# Antibody Fv design against an HPr domain-containing protein

Target, an HPr domain-containing protein from Eubacteriales: MIVKDIEVQVSDNGAHLIAMLVQLASQFKSKINIKKQDKMVNAKSIMGMMAIGLTPGQNIEVNIEGEDETAAAESIENYLHGSK

Starting Fv, with heavy chain (HC) and light chain (LC) each numbered sequentially: VH: QVQLVQSGAELKKPGSSVKVSCKASGYDFEDALDNWVKQAPGQGLEWIGRIFPGLGSPHYNQDFKDKATLTVDKSTNTAYMELSSLRSEDTAVYYCARLNDDLKIDWGQGTLVTVSS VL: DIQMTQSPSTLSASVGDRVTITCKASENILYFLSWYQQKPGKAPKLLIYGANKLETGVPSRFSGSGSGTDFTLTISSLQPDDFATYYCGQFLVGILTFGQGTKVEVK

The two are predicted to dock like this:
Amino acid sequence: MIVKDIEVQVSDNGAHLIAMLVQLASQFKSKINIKKQDKMVNAKSIMGMMAIGLTPGQNIEVNIEGEDETAAAESIENYLHGSK
Amino acid sequence: QVQLVQSGAELKKPGSSVKVSCKASGYDFEDALDNWVKQAPGQGLEWIGRIFPGLGSPHYNQDFKDKATLTVDKSTNTAYMELSSLRSEDTAVYYCARLNDDLKIDWGQGTLVTVSS
Amino acid sequence: DIQMTQSPSTLSASVGDRVTITCKASENILYFLSWYQQKPGKAPKLLIYGANKLETGVPSRFSGSGSGTDFTLTISSLQPDDFATYYCGQFLVGILTFGQGTKVEVK
């Protein structure tokens, strides 16, 4: 299980940010959750991700568990930091 | 089969409150956005707010933040909307509408709330 | 807030006509748009979801197209059952915003 605190540095349109992050998370077999304060949602759920919301400059906790958890953590961190 | 069943019509006096229920059956309550929508007589659809049962955190249309209170009861798969300080302009049909990850929305049958002096 | 501008507000048509209703979003909503039909005294009925996907049981004369900001609902050959009010609705970021509606009425 990997737990990472990640700053959202991507300043994209909120719709595009959420849609792209859900698409990215869905490529991995690992269970991926986004935690903000005391609230947690499935990073593969569009409705959950829309409900929790993401804002540039915000720090979030990402919980990743599975056989590809290292690759998933790296890809998600790179995306949120604006790397491709 | 998914169904959203709302509580029955209400006749209320000005200044009172009303609580409308919306019971979901046939699927997991926690993985959807429960929305509430107002339709005044002869008017279009106006979004009131939504709640995500998995988070329990409502989000309101600014126009309704002092009028509506959204809650959920996970044990009964029921969403609630309470309208306070009722006035005649609150007379409308109120719908619950559930938005799922497949991008589909299911509508309740509507609840007529009539506020008369 | 995301605003949805629907046109026309009212449309007079005859059975057999091709009907086109447009919906414009004030910002990019990708494919997070649905079309609904509503008849008097009834709840709205889902026709199209994800901008262009036909709901189960909806006749194939209904179709949706577009993405981003410009969306279209088309009825290829209007039937008597299709006289109703139509709404577009967006649900990006978990906020549901509707167009003002298009009433399709008998010419």
């Amino acid at each position: 299980m990997i737990v990472k605190d990640i700053e959202v540095q991507v300043s994209d349109n909120g719709a595009h940010l959420i849609a792209m992050l859900v698409q990215l998370a869905s490529q991995f077999k690992s269970k991926i959750n986004i935690k903000k304060q005391d609230k947690m949602v499935n990073a593969k759920s569009i409705m959950g991700m829309m409900a929790i919301g993401l804002t540039p400059g915000q720090n979030i906790e990402v919980n990743i568990e599975g056989e590809d958890e290292t690759a998933a953590a790296e890809s998600i961190e790179n995306y949120l930091h604006g790397s491709k | 089969q998914v169904q959203l069943v709302q509580s029955g019509a209400e006749l209320k006096k000005p200044g009172s409150s009303v609580k409308v229920s919306c019971k979901a059956s046939g699927y997991d309550f926690e993985d959807a956005l429960d929305n509430w929508v107002k339709q005044a007589p002869g008017q279009g659809l106006e979004w009131i707010g939504r709640i995500f049962p998995g988070l329990g955190s409502p989000h309101y249309n600014q126009d309704f933040k002092d009028k509506a209170t959204l809650t959920v009861d996970k044990s009964t798969n029921t969403a609630y909307m309470e309208l306070s300080s009722l006035r005649s302009e609150d007379t409308a049909v109120y719908y619950c509408a559930r938005l799922n990850d497949d991008l589909k929305i299911d509508w309740g049958q509507g609840t007529l709330v009539t506020v008369s002096s | 807030d995301i605003q949805m501008t629907q046109s026309p507000s009212t449309l007079s048509a005859s059975v057999g006509d091709r009907v086109t209703i447009t919906c414009k979003a004030s910002e990019n909503i990708l494919y997070f748009l649905s079309w609904y039909q509503q008849k008097p005294g009834k709840a709205p009925k889902l026709l199209i979801y994800g901008a262009n996907k036909l709901e189960t049981g909806v006749p194939s004369r209904f179709s949706g197209s577009g993405s981003g900001t410009d969306f279209t609902l088309t009825i290829s050959s209007l039937q008597p059952d299709d006289f109703a009010t139509y709404y577009c609705g967006q649900f990006l970021v978990g906020i549901l915003t509707f167009g003002q509606g298009t009433k399709v009425e008998v010419k």

All structures and binding outcomes on this page come from computation, and none has been measured.

## The HC loops and LC position 28

Round 1 makes the swap HC Ser57Ala, and predicted binding is essentially unchanged. The swap removes a hydroxyl from CDR-H2. Neither the starting design nor the variant can be placed reliably on the target, so there are no contacts to compare. The starting design remains the baseline, the best design so far and the one on which the next swap is made.

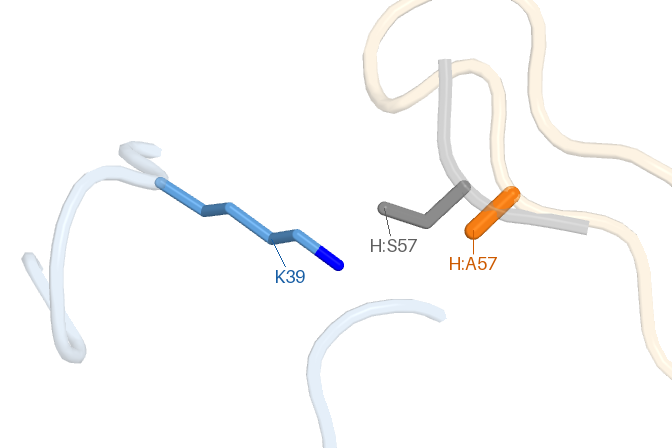
HC Ser57Ala is shown near target Lys39, with the old side chain in gray, the new one in orange and the target in blue. Here and below, any dashes link polar atoms that lie close in one sampled model; the discussion ignores those that don't recur across predictions.

Round 2 tries HC Asp101Gln + LC Asn28His, which weakens predicted binding. CDR-H3 loses a negative charge, while CDR-L1 trades an amide for an imidazole ring. The placement of the Fv is still uncertain, and the loss cannot be assigned to either swap alone. Both are dropped.

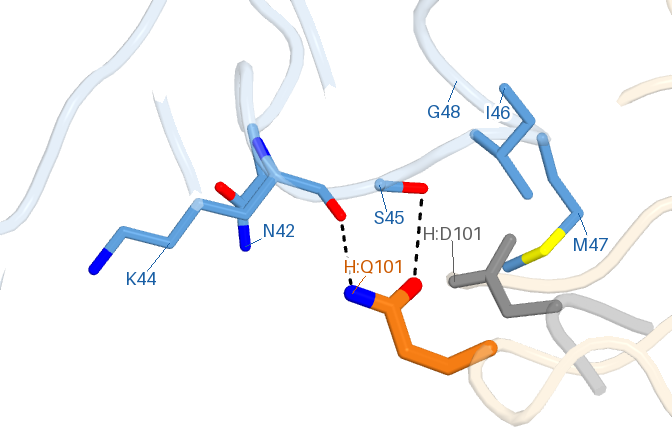
HC Asp101Gln is shown with target Asn42, Lys44, Ser45, Ile46, Met47 and Gly48.

In round 3, HC Leu103Tyr gives weaker predicted binding than the baseline. A branched aliphatic side chain in CDR-H3 becomes a larger aromatic one with a polar tip. Without a dependable model of either complex, contacts cannot explain the result. HC Leu103 stays.

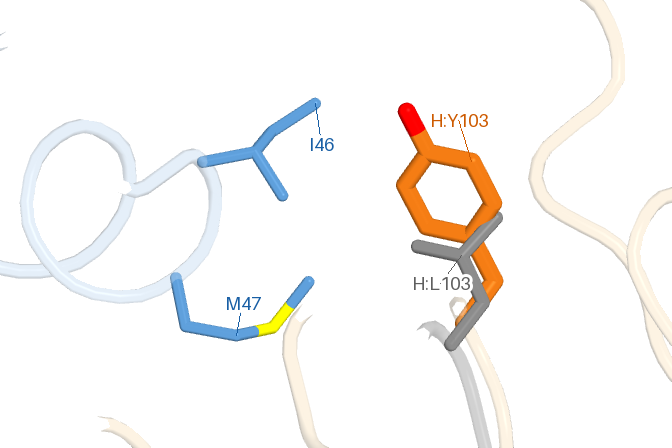
HC Leu103Tyr is shown near target Ile46 and Met47.

Round 4 tests HC Asp101Val, and predicted binding is weaker. Neither complex is modelled with confidence, but this time the aspartate is the only residue changed. Valine has no charge and no side-chain hydrogen bonds, which suggests that the carboxylate does something useful here. The baseline keeps HC Asp101.

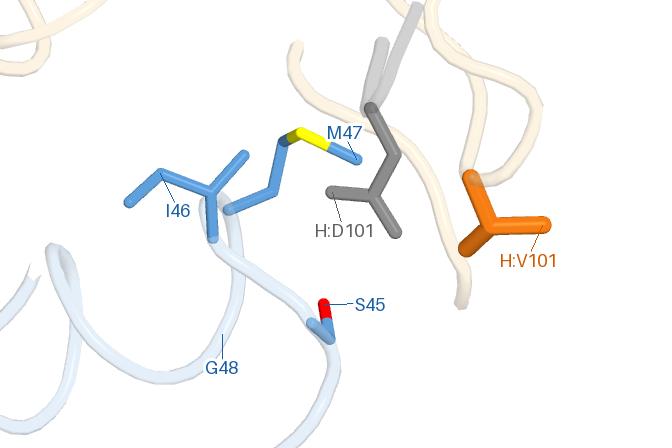
HC Asp101Val is shown beside target Ser45, Ile46, Met47 and Gly48.

With HC Ala32Val in round 5, predicted binding becomes stronger. The Fv now has a credible position on the target, where the new valine in CDR-H1 only grazes target Met47. So faint a contact hardly explains the gain. The bulkier, beta-branched side chain may instead help shape its own loop. This variant becomes the baseline.

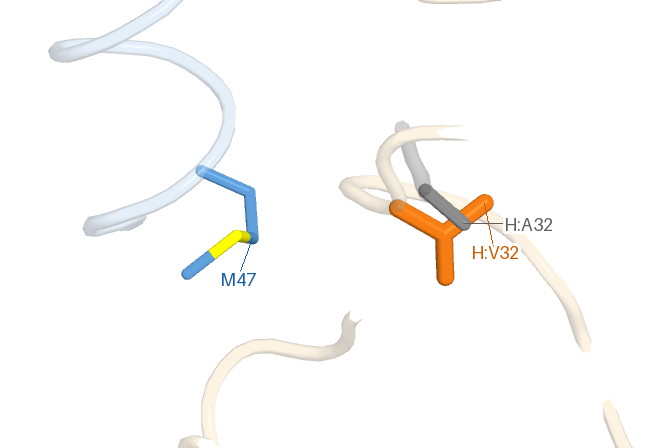
HC Ala32Val is shown near target Met47.

## Loops around target Met47 and Met50

Round 6 introduces LC Phe32Ile, and predicted binding is far weaker. In the baseline, this CDR-L1 phenylalanine lies against target Ala15, Ala19, Ile46 and Met50, bridging nonpolar residues from two helical stretches. With isoleucine, the Fv no longer has a well-defined placement. Isoleucine is also hydrophobic, so the reach and broad face of the ring probably matter as well. LC Phe32 is retained.

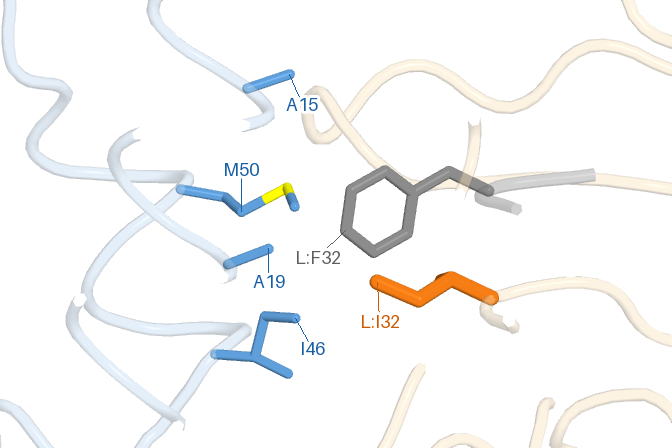
LC Phe32Ile is shown among target Ala15, Ala19, Ile46 and Met50.

Round 7 combines HC Leu33Phe + HC Phe52Tyr and strengthens predicted binding. HC Leu33 in CDR-H1 contacts only target Met47, whereas phenylalanine also covers target Met50 and Ala51. In CDR-H2, the tyrosine keeps the old ring's contacts with target Gly48 and Ala51 and adds Met47. Elsewhere, the backbone of LC Asn28 gains a hydrogen bond to target His16, while HC Leu55 loses its packing against target Ile52 and HC Asp101 its packing against target Met47.

Flexible methionine side chains fit well against aromatic faces, and glycine and alanine let a ring come close to a helix. Broader coverage of this patch is a plausible reason for the gain, although neither swap can be credited separately. Both enter the baseline.

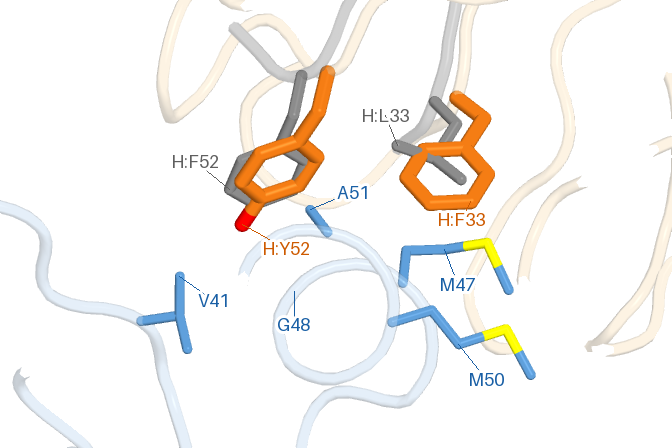
HC Leu33Phe + HC Phe52Tyr is shown with target Val41, Met47, Gly48, Met50 and Ala51.

HC Asp102Gln, in round 8, leaves predicted binding weaker. Neither residue at this CDR-H3 position makes consistent contact with the target, but contacts change nearby. HC Asp101 loses both its hydrogen bond and its packing with target Ser45, and HC Asp31 switches from packing against that serine to hydrogen bonding with it. HC Asp102 may therefore act indirectly, holding the loop so that its neighbor meets the target. The swap is discarded.

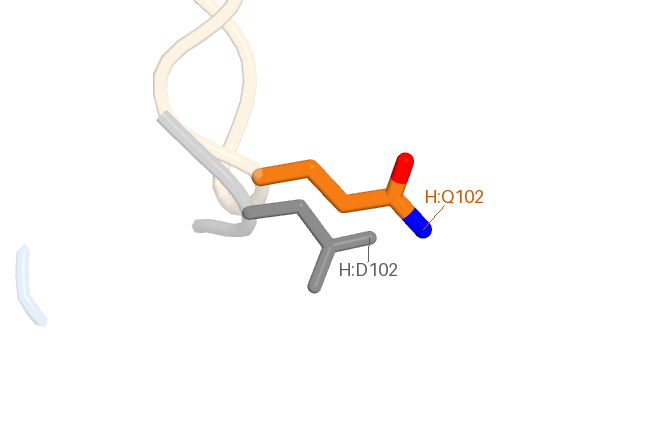
HC Asp102Gln is shown with no target residue close enough to be drawn.

Round 9 makes LC Gly94Val, and predicted binding weakens sharply. The glycine in CDR-L3 just brushes target Met50, and the valine variant cannot be positioned with confidence. Glycine fits tight spaces and allows backbone angles that valine disfavors, so either crowding or a distorted loop could be responsible. The baseline keeps its glycine.

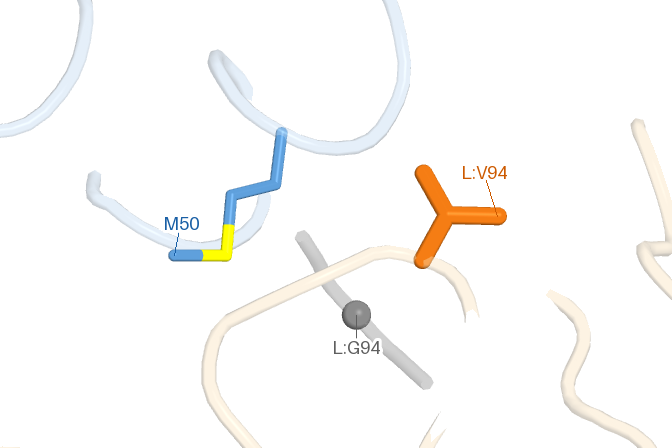
LC Gly94Val is shown near target Met50, with the variant laid onto the earlier design's pose.

In round 10, LC Val93Asn yields stronger predicted binding. The valine in CDR-L3 rests against target Ala15, while the asparagine makes only a glancing contact with target Met50. LC Asn28 also loses its backbone hydrogen bond and its packing with target His16. These changes are mostly losses and do not explain the improvement. The swap is carried forward.

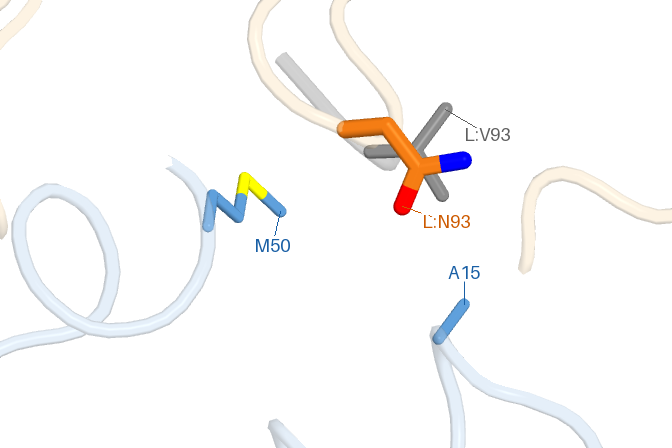
LC Val93Asn is shown with target Ala15 and Met50.

Round 11 pairs HC Tyr52Trp + LC Phe32Tyr, and predicted binding is much weaker. In the current baseline, HC Tyr52 sits on target Met47, Gly48 and Ala51, and LC Phe32 on target Met50. The variant has no trustworthy placement. Both positions stay aromatic, but tryptophan may be too large for the space beside the helix, or the new LC hydroxyl may be unwelcome on a nonpolar surface. The round cannot separate these possibilities, and neither swap is kept.

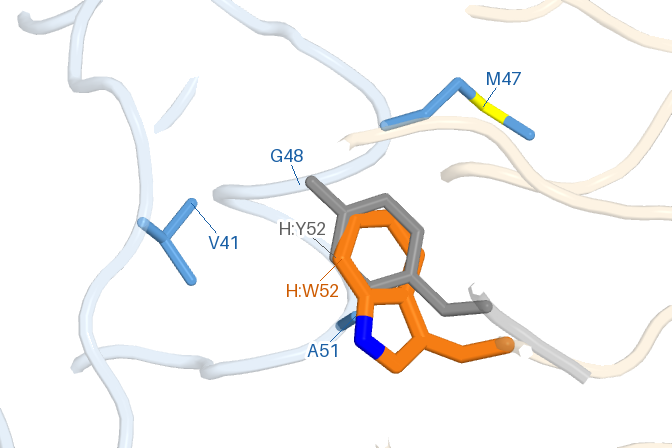
HC Tyr52Trp is shown with target Val41, Met47, Gly48 and Ala51.

## CDR-H3 and the edges of the interface

Round 12 tries HC Ser57Asn + HC Asn100Asp, and predicted binding stays about level. HC Ser57 has no regular partner on the target, and its replacement only skims target Lys39. At HC position 100 in CDR-H3, both asparagine and aspartate make marginal contact with target Met47. LC Asn28 regains its packing against target His16. The faint contacts at both swapped positions fit the neutral result, and the baseline is unchanged.

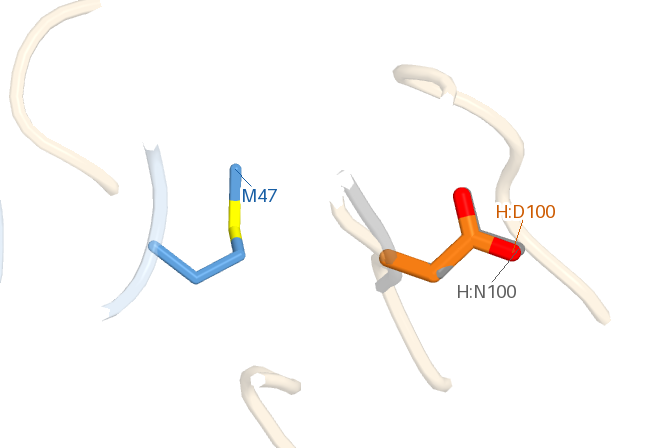
HC Asn100Asp is shown near target Met47.

Round 13 applies HC Phe33Asp + HC Arg50Lys + HC Tyr52Arg + HC Asp101Tyr, which makes predicted binding far weaker. In the baseline, HC Phe33 and Tyr52 together cover target Met47, Gly48, Met50 and Ala51, and HC Arg50 in CDR-H2 lightly meets the last two. HC Asp101 packs against target Ser45 and hydrogen bonds to it, as well as to the backbone of target Ile46 and Met47. A carboxylate suits that spot because backbone NH groups at the start of a helix lack partners within the helix.

The variant's position on the target is uncertain. It replaces two rings on a nonpolar patch with charged groups and removes the carboxylate from the helix end. Any of these changes could be costly, and a share for the lysine cannot be excluded. All four swaps are dropped.

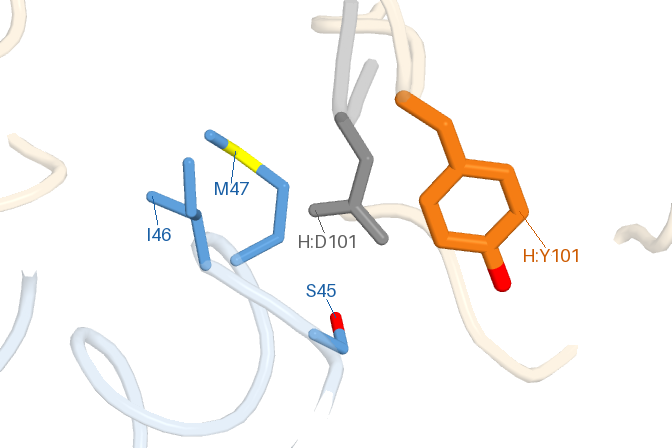
HC Asp101Tyr is shown with target Ser45, Ile46 and Met47, with the variant laid onto the earlier design's pose.

After HC Leu55Asn in round 14, predicted binding is much weaker. The CDR-H2 leucine lies against Lys39 and Val41 on a target strand, and with asparagine no reliable complex emerges. The two side chains are similar in size, so the likely problem is polarity: an amide is a poor match for valine and the hydrocarbon stem of lysine. HC Leu55 stays.

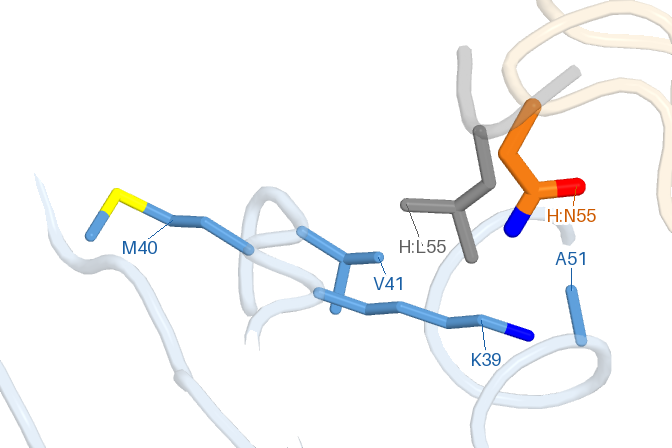
HC Leu55Asn is shown with target Lys39, Met40, Val41 and Ala51.

Round 15 brings HC Tyr52Phe + HC Ser57Arg + HC Asn100Pro + LC Asn28Leu, and predicted binding is stronger. HC Phe52 contacts target Met47, Gly48 and Ala51 just as the tyrosine does, so these contacts do not need the hydroxyl. HC Arg57, like the serine, has no persistent contact with the target. HC Pro100 grazes target Met47 as the asparagine does, though proline may stiffen CDR-H3.

The clearest change is in CDR-L1. LC Asn28 has no lasting target contact in the baseline, whereas leucine settles against target Asn13 and His16. Nearby, LC Tyr31 gains contact with target Ala19 and LC Phe32 with target Ala15. Closer packing of this loop could account for the gain, but no swap is tested alone. All four are carried forward.

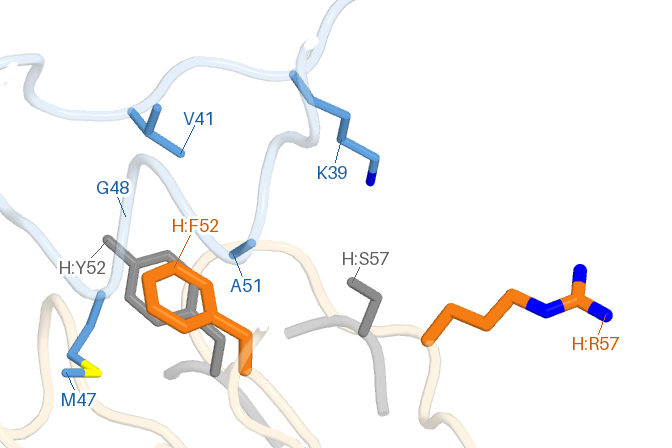
HC Tyr52Phe + HC Ser57Arg is shown with target Lys39, Val41, Met47, Gly48 and Ala51.

## The interface as a whole

The best design overall is the one from round 15: VH: QVQLVQSGAELKKPGSSVKVSCKASGYDFEDVFDNWVKQAPGQGLEWIGRIFPGLGRPHYNQDFKDKATLTVDKSTNTAYMELSSLRSEDTAVYYCARLPDDLKIDWGQGTLVTVSS VL: DIQMTQSPSTLSASVGDRVTITCKASELILYFLSWYQQKPGKAPKLLIYGANKLETGVPSRFSGSGSGTDFTLTISSLQPDDFATYYCGQFLNGILTFGQGTKVEVK

It differs from the start by HC Ala32Val + HC Leu33Phe + HC Ser57Arg + HC Asn100Pro + LC Asn28Leu + LC Val93Asn, with HC position 52 back at its original phenylalanine. Its predicted binding is far stronger than that of the starting design, and its interface is modelled with moderate confidence.

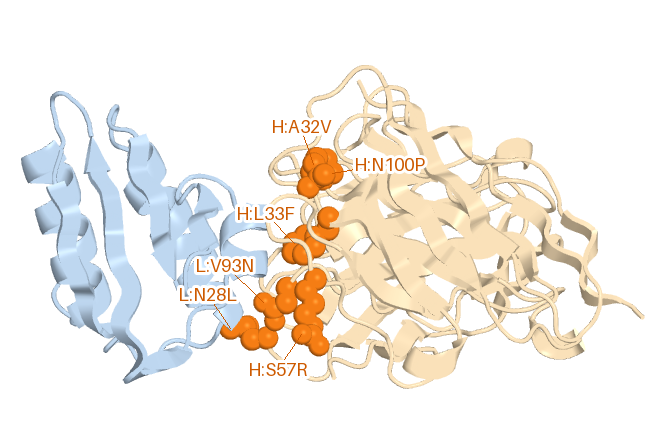
The whole final complex is shown with the target in pale blue, the binder in pale orange and the side chains that differ from the start as orange spheres.

The predictions favor a binder that surrounds the target's Met47 and Met50 helix with nonpolar side chains. Phenylalanine suits HC position 33 and LC position 32, and either phenylalanine or tyrosine fits HC position 52. HC Leu99 and LC Phe91 also contact target Met47, though neither is varied. The favored polar anchor is aspartate at HC position 101, which hydrogen bonds to target Ser45 and the backbone of Ile46 and Met47. HC Asp31 rests against the same serine, and HC Asp102 appears to give indirect support.

At the edges, the predictions again favor hydrophobic packing. HC Leu55 contacts target Lys39, Val41 and Ala51 and makes a backbone hydrogen bond to that lysine. On the LC side, Leu28, Leu30, Tyr31, Phe32 and Leu92 together cover target Asn13, Ala15, His16 and Ala19. HC Val32 and LC Asn93 each improve predicted binding for reasons their contacts leave unclear, and HC positions 57 and 100 seem the most tolerant of change.

The single swaps to avoid most, by these predictions, are LC Phe32Ile, LC Gly94Val and HC Leu55Asn, which respectively remove a ring, add bulk at a glycine and make a nonpolar contact polar. HC Asp101Val, HC Asp102Gln and HC Leu103Tyr are also disfavored. Charged residues at HC positions 33 and 52, and larger aromatics at HC position 52 and LC position 32, look risky too, although that evidence comes only from combined swaps.